# An ATP-binding cassette domain and its minibinder, mutation by mutation

What stands out on this target's surface? An arginine that four different side chains of the starting binder touch at once. It belongs to an ATP-binding cassette domain-containing protein from Halapricum, and the sequence used here may be one domain of it. Such domains bind and hydrolyse ATP to power work such as transport.

Target sequence: MAEFGAEDLTKSYADVRALDGVSVSLATGEVHCLAGPNGSGKSTLFRILLGLTRPDSGTVTRPARSLVGAGFQEPAFYDSLTVAENVDTFGRLSGTPGEAWVDRVVDVFELEQMWTRRAGDLSGGFAKQLDLALALLKRPTYVLLDEPLADLDDVSTGSLLGFLDDYAESGNAVVLSSHRIEEIGPVVDRLTVMRDGTVRRRVRDTSENESIAEIYRDAVERD

Starting binder, a 94-residue minibinder: MKKKISKNVKFIIKMLIEYVEQQKKEKKIKSKKAKEILKMLRKMEDVSPDTDNEVKKMKKLLIELADYIEEKNLDNDDKLQRLMFKLMVVIDRN

Backbone model:
Amino acid sequence: MAEFGAEDLTKSYADVRALDGVSVSLATGEVHCLAGPNGSGKSTLFRILLGLTRPDSGTVTRPARSLVGAGFQEPAFYDSLTVAENVDTFGRLSGTPGEAWVDRVVDVFELEQMWTRRAGDLSGGFAKQLDLALALLKRPTYVLLDEPLADLDDVSTGSLLGFLDDYAESGNAVVLSSHRIEEIGPVVDRLTVMRDGTVRRRVRDTSENESIAEIYRDAVERD
Amino acid sequence: MKKKISKNVKFIIKMLIEYVEQQKKEKKIKSKKAKEILKMLRKMEDVSPDTDNEVKKMKKLLIELADYIEEKNLDNDDKLQRLMFKLMVVIDRN
Repeated sequence: MAEFGAEDLTKSYADVRALDGVSVSLATGEVHCLAGPNGSGKSTLFRILLGLTRPDSGTVTRPARSLVGAGFQEPAFYDSLTVAENVDTFGRLSGTPGEAWVDRVVDVFELEQMWTRRAGDLSGGFAKQLDLALALLKRPTYVLLDEPLADLDDVSTGSLLGFLDDYAESGNAVVLSSHRIEEIGPVVDRLTVMRDGTVRRRVRDTSENESIAEIYRDAVERD
Repeated sequence: MKKKISKNVKFIIKMLIEYVEQQKKEKKIKSKKAKEILKMLRKMEDVSPDTDNEVKKMKKLLIELADYIEEKNLDNDDKLQRLMFKLMVVIDRN
């Protein structure tokens, strides 16, 4: 039974149909990639799943929001606070499972390098790392990450993907969007390809069947 | 229900107010849109989510705010959306 998902979602903004009959199921224990070009509806789908936007029609099944973490396409934190202050503030607001977990998150995202820097002064990959850390502070059962690899170098990308793979194996759901399909292939368990507000391809188990990059290219570029 | 929940809700609402005020000052949100958002946020600030009825009122106001943000094409402001999501999380913990 899916505790987090949507059925037959539609959503329009003036003349543009952003979602046209989209169904999705988010499962614990796996890394699920939502792939597609800009304008395919991925961000609209994330906002609807997070409860930030209502669909025009269709249904959404959500767990308690306390179980859900979100990482946004543009890094989002409180600019006037330091990195340390952002971690402390958002950790207190959302709750954390304790100091050991916060230390783990701080270590994974290398936040000590920038601990006393003002968050608004961060650039590129450092800003992204803070945003991702904030999404994980409460150790959410479901984490939804919009383009989490953007602005990360190869070392940081590898570290993040390894962490997300382990996080999913621990019984959590990792849902991410990405256009860097070849890099994420080794950790992706499930692929949903979107284009023009519809789902064009679904792969439930990527371990044995096809190159994820080739599946993506066929679903997006051929149709 | 708990003073901690009400305290956390008020804190996030103040963060939202500060963010929107700054965006208005920097002209990143049109003044009319910012004033309407601030009006909604101040209405929410006056609600104490200590009872089930007050929690329901807060949730309705939150939905109205989210709808306004979307209608006015402000839902691509990820900092605004992050704070909105945090508010939803804290309110839903009841």

That arginine is R65, in a target helix. The binder's F85, M88 and V89 pack against it, and the binder's D92 forms a salt bridge with it.

What surrounds it? To one side lies a greasy patch, the target's F90 and L93, met by the binder's N8, F11, I12, L83 and K86. Elsewhere lie charged groups: the target's K11, R47 and R54 face acidic binder residues, while its D79 and D131 face the binder's K79 and R82. The target's L50, L52 and F72 offer more hydrophobic surface.

How is each answer known? Only by computation: the structures are models, and whether a mutation helps or hurts binding is a prediction that no experiment has checked. Each design below is compared with the parent, the best design so far.

## 1. Q81L

Does Q81L improve complementarity at the interface with the target? Q81 sits on the binder's helix 4 and packs on the target's L52. The mutation swaps a polar side chain for a greasy one of similar size.

Result: No, predicted binding is about unchanged, and the parent stays as it is. L81 still packs on L52 and adds the target's R47 and F72. Elsewhere, the binder's R93 gains a hydrogen bond to the backbone of the target's S94. Leucine suits L52 and F72 in principle, but these extra contacts bring no predicted gain.

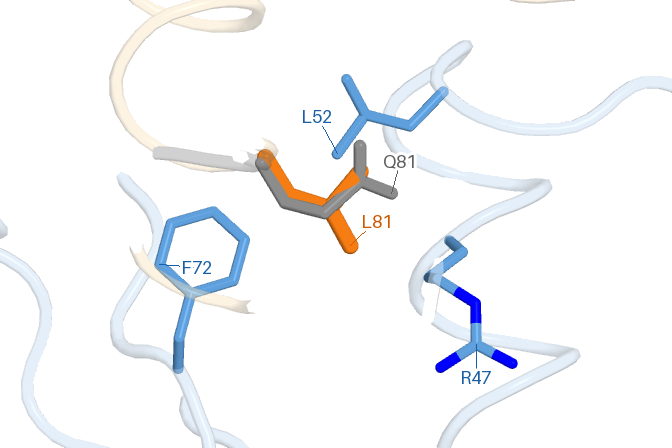
Close-up of Q81L with the target's R47, L52 and F72; the old side chain is gray, the new one orange and the target's residues blue. In every panel, a dashed line is a polar contact in that particular model; the discussion ignores those that don't recur across predictions.

## 2. I63V

What would you expect if I63V were applied to the binder and then tested against the target? I63 is on helix 3, at the margin of the interface, with only a slight approach to the target's R54. Valine is slightly smaller and similarly greasy.

Result: Expect roughly unchanged binding, so the parent is kept. V63 has no lasting contact with the target. The likely reason is simple: a side chain that contributes little can be trimmed at little cost.

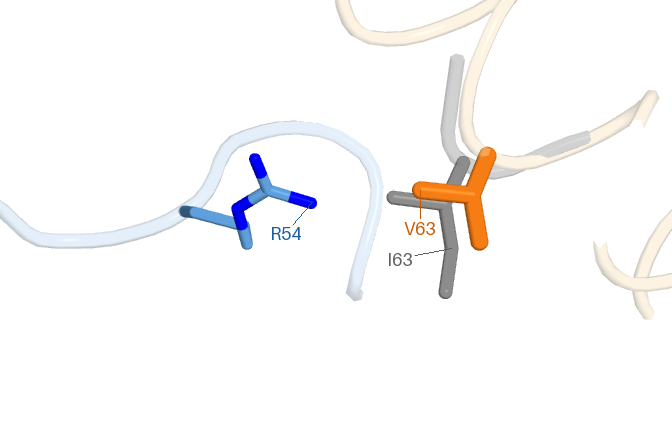
Close-up of I63V near the target's R54.

## 3. D92E

Is the binder predicted to do better or worse after D92E? D92, near the end of helix 4, packs on the target's R65 and forms a salt bridge with it. Glutamate keeps the negative charge on a longer side chain.

Result: Better, by prediction, and E92 is carried forward. It keeps the packing and the salt bridge, and its side chain adds a hydrogen bond to R65's backbone. The binder's D75 also gains hydrogen bonds, one from its backbone to the target's R47 and one to T53. The extra length probably helps the acid hold R65 in more than one way.

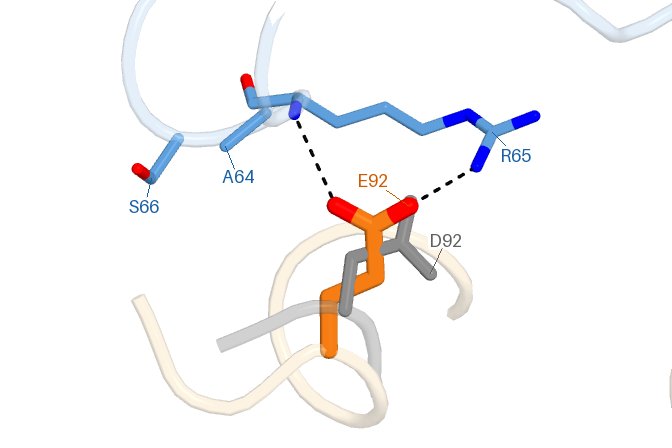
Close-up of D92E beside the target's A64, R65 and S66.

## 4. M88Q

Predict the outcome of M88Q on complex formation with the target. M88 is on helix 4, where it packs on the target's G51, L52 and R65. Glutamine is about as long but polar.

Result: Complex formation is predicted to be disfavoured, and the parent keeps M88. Q88 packs on R65 and hydrogen-bonds to it, but no longer packs on G51 or L52. The binder's K79 also loses its packing on the target's A76. A plausible reading is that one polar contact does not repay the lost hydrophobic contact with L52.

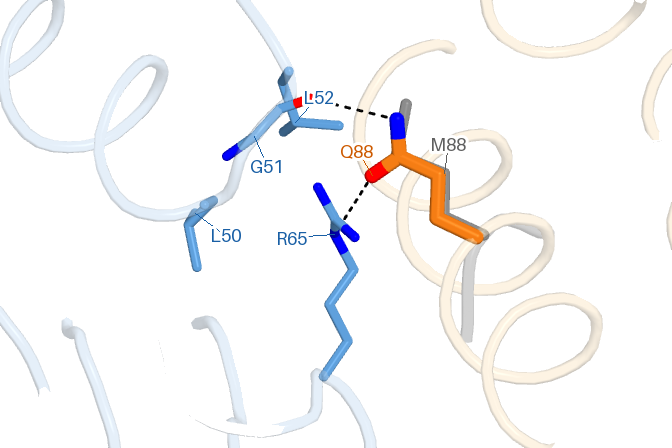
Close-up of M88Q with the target's L50, G51, L52 and R65.

## 5. D75Q

Up, down, or flat: binding after D75Q? D75 lies in the loop before helix 4. In the parent it hydrogen-bonds to the target's Y13 and T53, and its backbone hydrogen-bonds to R47. Glutamine is longer and carries no charge.

Result: Up, according to the prediction, and Q75 joins the parent. It packs on Y13 and R47 in place of those hydrogen bonds. Nearby, the binder's E70 gains hydrogen bonds to Y13 and T53 and packs on Y13. Giving up a negative charge near R47 looks costly on its own, so the benefit may come through E70, though this is only an inference.

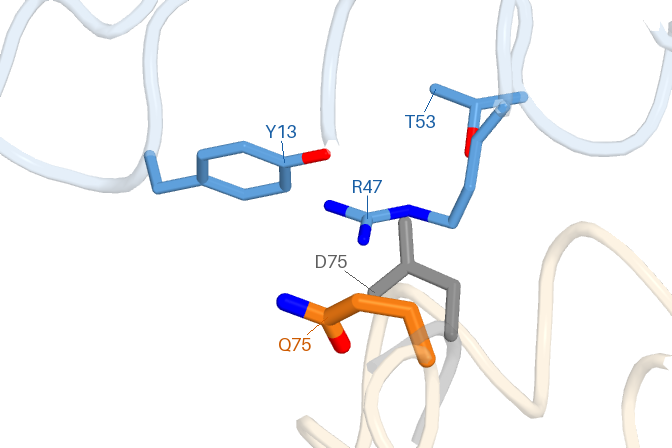
Close-up of D75Q with the target's Y13, R47 and T53.

## 6. L83T

Does L83T improve complementarity at the interface with the target? L83, on helix 4, packs on the target's F90. Threonine is smaller and partly polar.

Result: No, binding is predicted to worsen, and L83 stays. T83 loses F90 and makes only a marginal approach to the target's Y78. The likely cause is that F90 is an aromatic, greasy surface, which a short side chain with a hydroxyl covers less well than leucine.

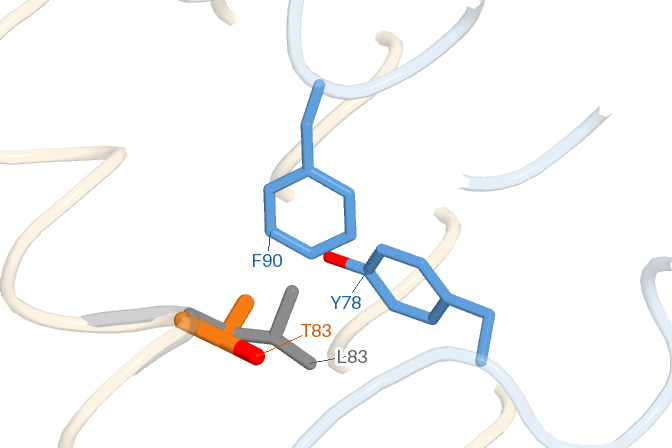
Close-up of L83T with the target's Y78 and F90.

## 7. A66I

What would you expect if A66I were applied to the binder and then tested against the target? A66 is on helix 3, close to the target's L52 but with hardly any contact. Isoleucine is much larger and more hydrophobic.

Result: Expect stronger binding, probably, and I66 is carried forward. Its own contacts remain slight, now reaching G51 as well as L52. Other changes appear elsewhere: the backbone of the binder's M15 hydrogen-bonds to the target's Y78, and the binder's R82 packs on L134. The direct contacts do not explain the predicted gain.

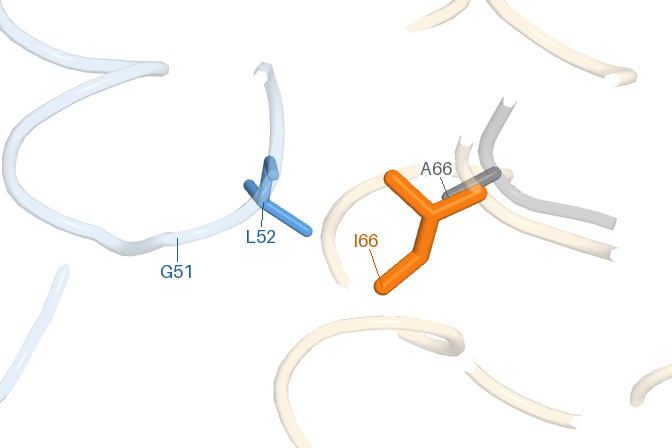
Close-up of A66I with the target's G51 and L52.

## 8. K79T

Is the binder predicted to do better or worse after K79T? K79, on helix 4, packs on the target's A76 and D79 and forms a salt bridge with D79. Threonine is short and uncharged.

Result: Worse, apparently, in the prediction, so K79 remains. T79 hydrogen-bonds to the backbone of the target's F77, but the salt bridge and the packing are gone. Losing a positive charge opposite an aspartate is the probable reason.

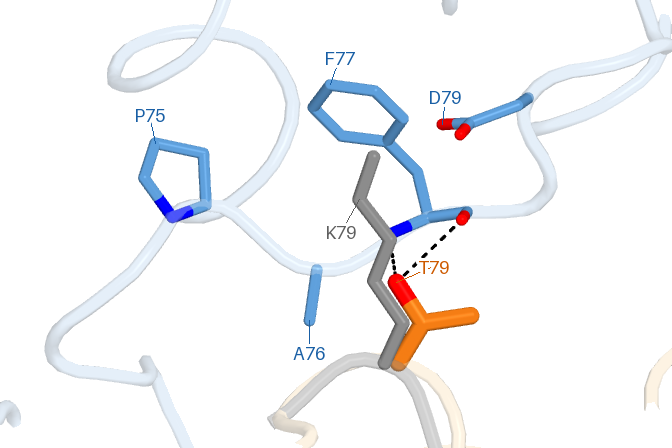
Close-up of K79T with the target's P75, A76, F77 and D79.

## 9. Q81L

Predict the outcome of Q81L on complex formation with the target, now that the parent carries E92, Q75 and I66. As before, Q81 packs on the target's L52.

Result: Complex formation is predicted to be strongly disfavoured, and Q81 stays. L81 packs on R47 and L52. Three contacts vanish elsewhere: the M15 backbone hydrogen bond to Y78, the E70 hydrogen bond to Y13, and the packing of Q75 on R47. L81 may compete with Q75 for R47, but the contacts do not fully account for so large a drop.

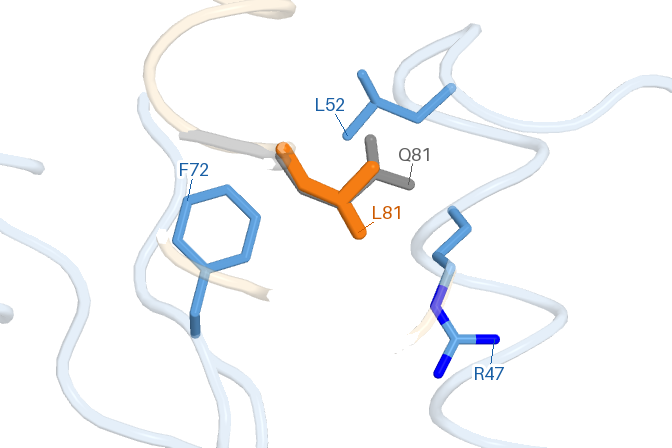
Close-up of Q81L on the later parent, with the target's R47, L52 and F72.

## 10. M88Q

Up, down, or flat: binding after M88Q on this same parent? M88 still packs on the target's G51, L52 and R65.

Result: Flat, as predicted, and M88 is kept. Q88 again packs on R65 and hydrogen-bonds to it, and here its side chain also hydrogen-bonds to the backbone of G51. That additional bond may offset the lost packing on L52, which would fit the poorer showing in design 4, where it was absent.

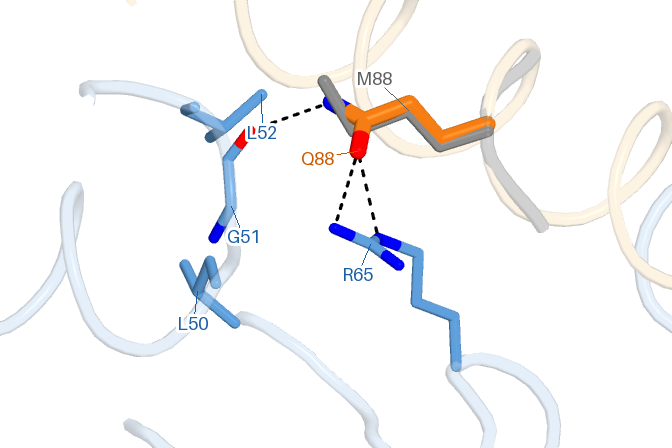
Close-up of M88Q on the later parent, with the target's L50, G51, L52 and R65.

## 11. N8D

Does N8D improve complementarity at the interface with the target? N8, on helix 1, packs on the target's L93. Aspartate is nearly the same size but negatively charged.

Result: No, predicted binding is about unchanged, and the parent keeps N8. D8 packs on L93 just as N8 does, and the binder's R93 gains a hydrogen bond to the backbone of the target's L93. A charge offers nothing specific to a leucine, which fits the lack of improvement.

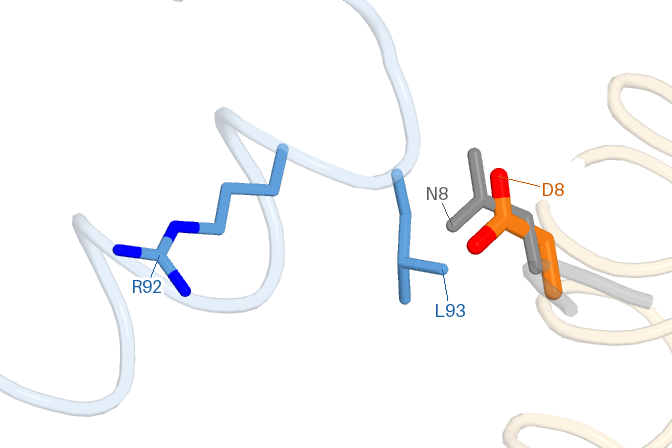
Close-up of N8D with the target's R92 and L93.

## 12. E92T

What would you expect if E92T were applied to the binder and then tested against the target? E92 packs on the target's A64 and R65, forms a salt bridge with R65, and hydrogen-bonds to R65's backbone. Threonine is shorter and neutral.

Result: Expect much weaker binding, likely, so E92 stays. T92 comes only loosely near L52, R65, F72 and K138, and the whole binder shifts in the model. F11 loses its packing on T89, M15 its backbone hydrogen bond to Y78, and R82 its hydrogen bond to the backbone of A70. Removing the charge that pairs with R65 is the likeliest root of this.

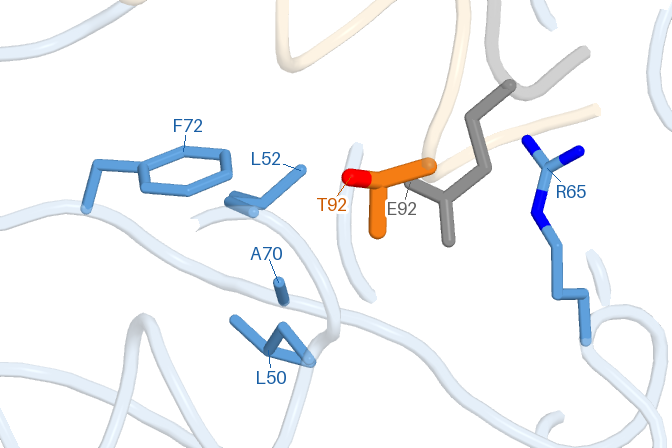
Close-up of E92T, the old binder laid onto the new pose, with the target's L50, L52, R65, A70 and F72.

## 13. R93K

Is the binder predicted to do better or worse after R93K? The binder's R93, next to E92, packs on the target's S66 and hydrogen-bonds to the backbone of S94. Lysine keeps the positive charge.

Result: Neither, it should be similar by prediction, and R93 is retained. K93 keeps the hydrogen bond to S94's backbone but loses the packing on S66. Keeping that bond probably matters more than the lost packing.

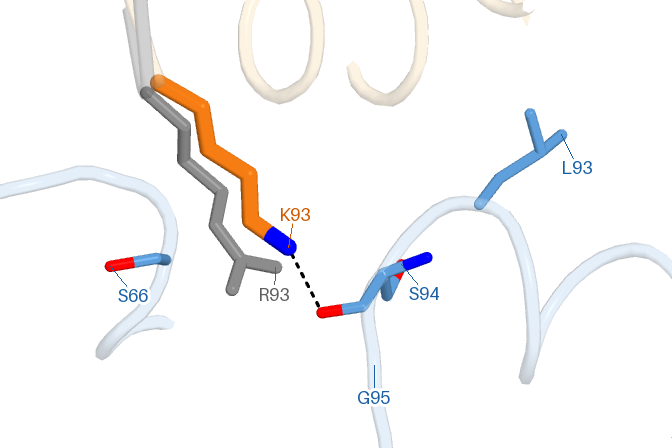
Close-up of R93K with the target's S66, L93, S94 and G95.

## 14. F11L, E70M and Q81E

Predict the outcome of F11L, E70M and Q81E, made together, on complex formation with the target. F11 packs on the target's T89 and L93. E70 forms a salt bridge with K11, hydrogen-bonds to Y13, and packs on Y13 and T53. Q81 packs on L52.

Result: Complex formation is predicted to be strongly disfavoured, and none of the three is kept. The model does not settle on a trustworthy arrangement, so no new contacts can be read from it. Losing E70's charge opposite K11 is a reasonable suspect, but the effects of the three mutations cannot be separated.

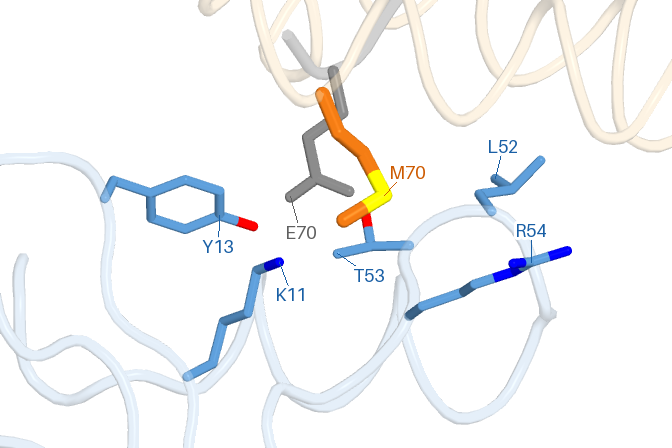
Close-up of E70M with the target's K11, Y13, L52, T53 and R54.

## 15. D78Y, Q81L and K86L

Up, down, or flat: binding after D78Y, Q81L and K86L together? All three sit on helix 4. D78 packs on the target's F72 and E74 and hydrogen-bonds to the backbone of Q73 and E74. Q81 packs on L52. K86 packs on F90 and hydrogen-bonds to S94, but lies near the like-charged K138.

Result: Up, the prediction says, and all three are carried forward. Y78 packs on F72, Q73 and E74 and hydrogen-bonds to Q73. L81 packs on R47, L52 and F72, and L86 on F90, L93 and S94. F11 loses its packing on T89. The set probably gains from more hydrophobic and aromatic contact, but no single mutation can be credited.

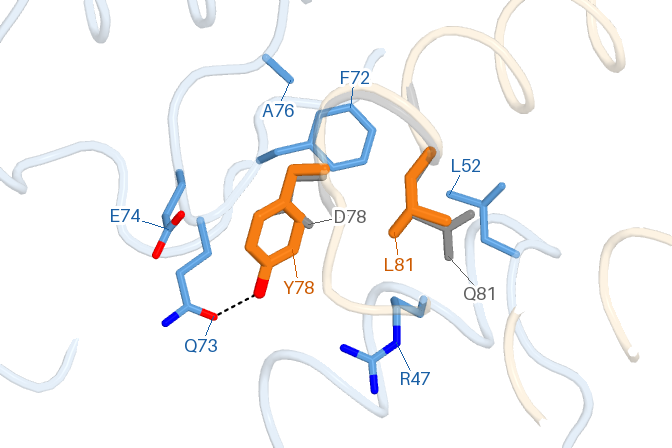
Close-up of D78Y and Q81L with the target's R47, L52, F72, Q73, E74 and A76.

## The best design

Which design is best overall? The last one, which carries D92E, D75Q, A66I, D78Y, Q81L and K86L. It is predicted to bind far more strongly than the start, and its modelled interface is a confident one.

Final binder: MKKKISKNVKFIIKMLIEYVEQQKKEKKIKSKKAKEILKMLRKMEDVSPDTDNEVKKMKKLLIELIDYIEEKNLQNDYKLLRLMFLLMVVIERN

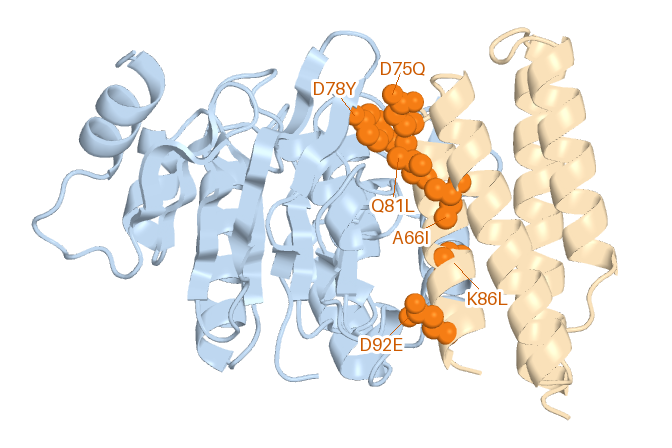
The whole final complex, target pale blue and binder pale orange, with the side chains that differ from the start as orange spheres.

## What this target wants from a binder

Which positions carry the modelled interface? Mostly helix 4, supported by helix 1 and by E70 on helix 3. The predictions favor an acid at position 92 to pair with the target's R65, with glutamate ahead of aspartate and threonine far behind glutamate. They favor a lysine over threonine at 79, facing the target's D79.

Where should the binder be greasy? At 83, leucine is favored over threonine against F90. At 86, leucine fits the same patch, though it was tried only alongside other mutations. Methionine at 88 is the safer choice: glutamine is predicted to be worse on one parent and equal on another.

What depends on context? Leucine at 81 is neutral, then strongly unfavorable, then part of a favorable trio, so it should be judged together with its neighbors. Tyrosine at 78 belongs to that same trio. Glutamine at 75 and isoleucine at 66 are predicted to help, though their own contacts do not fully show why.

What should be avoided? The predictions speak against removing the charge at 79 or 92, and against a short, partly polar side chain facing F90. Not every charge is needed, since glutamine is favored over aspartate at 75. It also seems prudent to leave F11 and E70 alone, since the one design that changed them, together with Q81, fares far worse in prediction. Positions 8, 63 and 93 tolerate the conservative swaps tried there, with no predicted gain.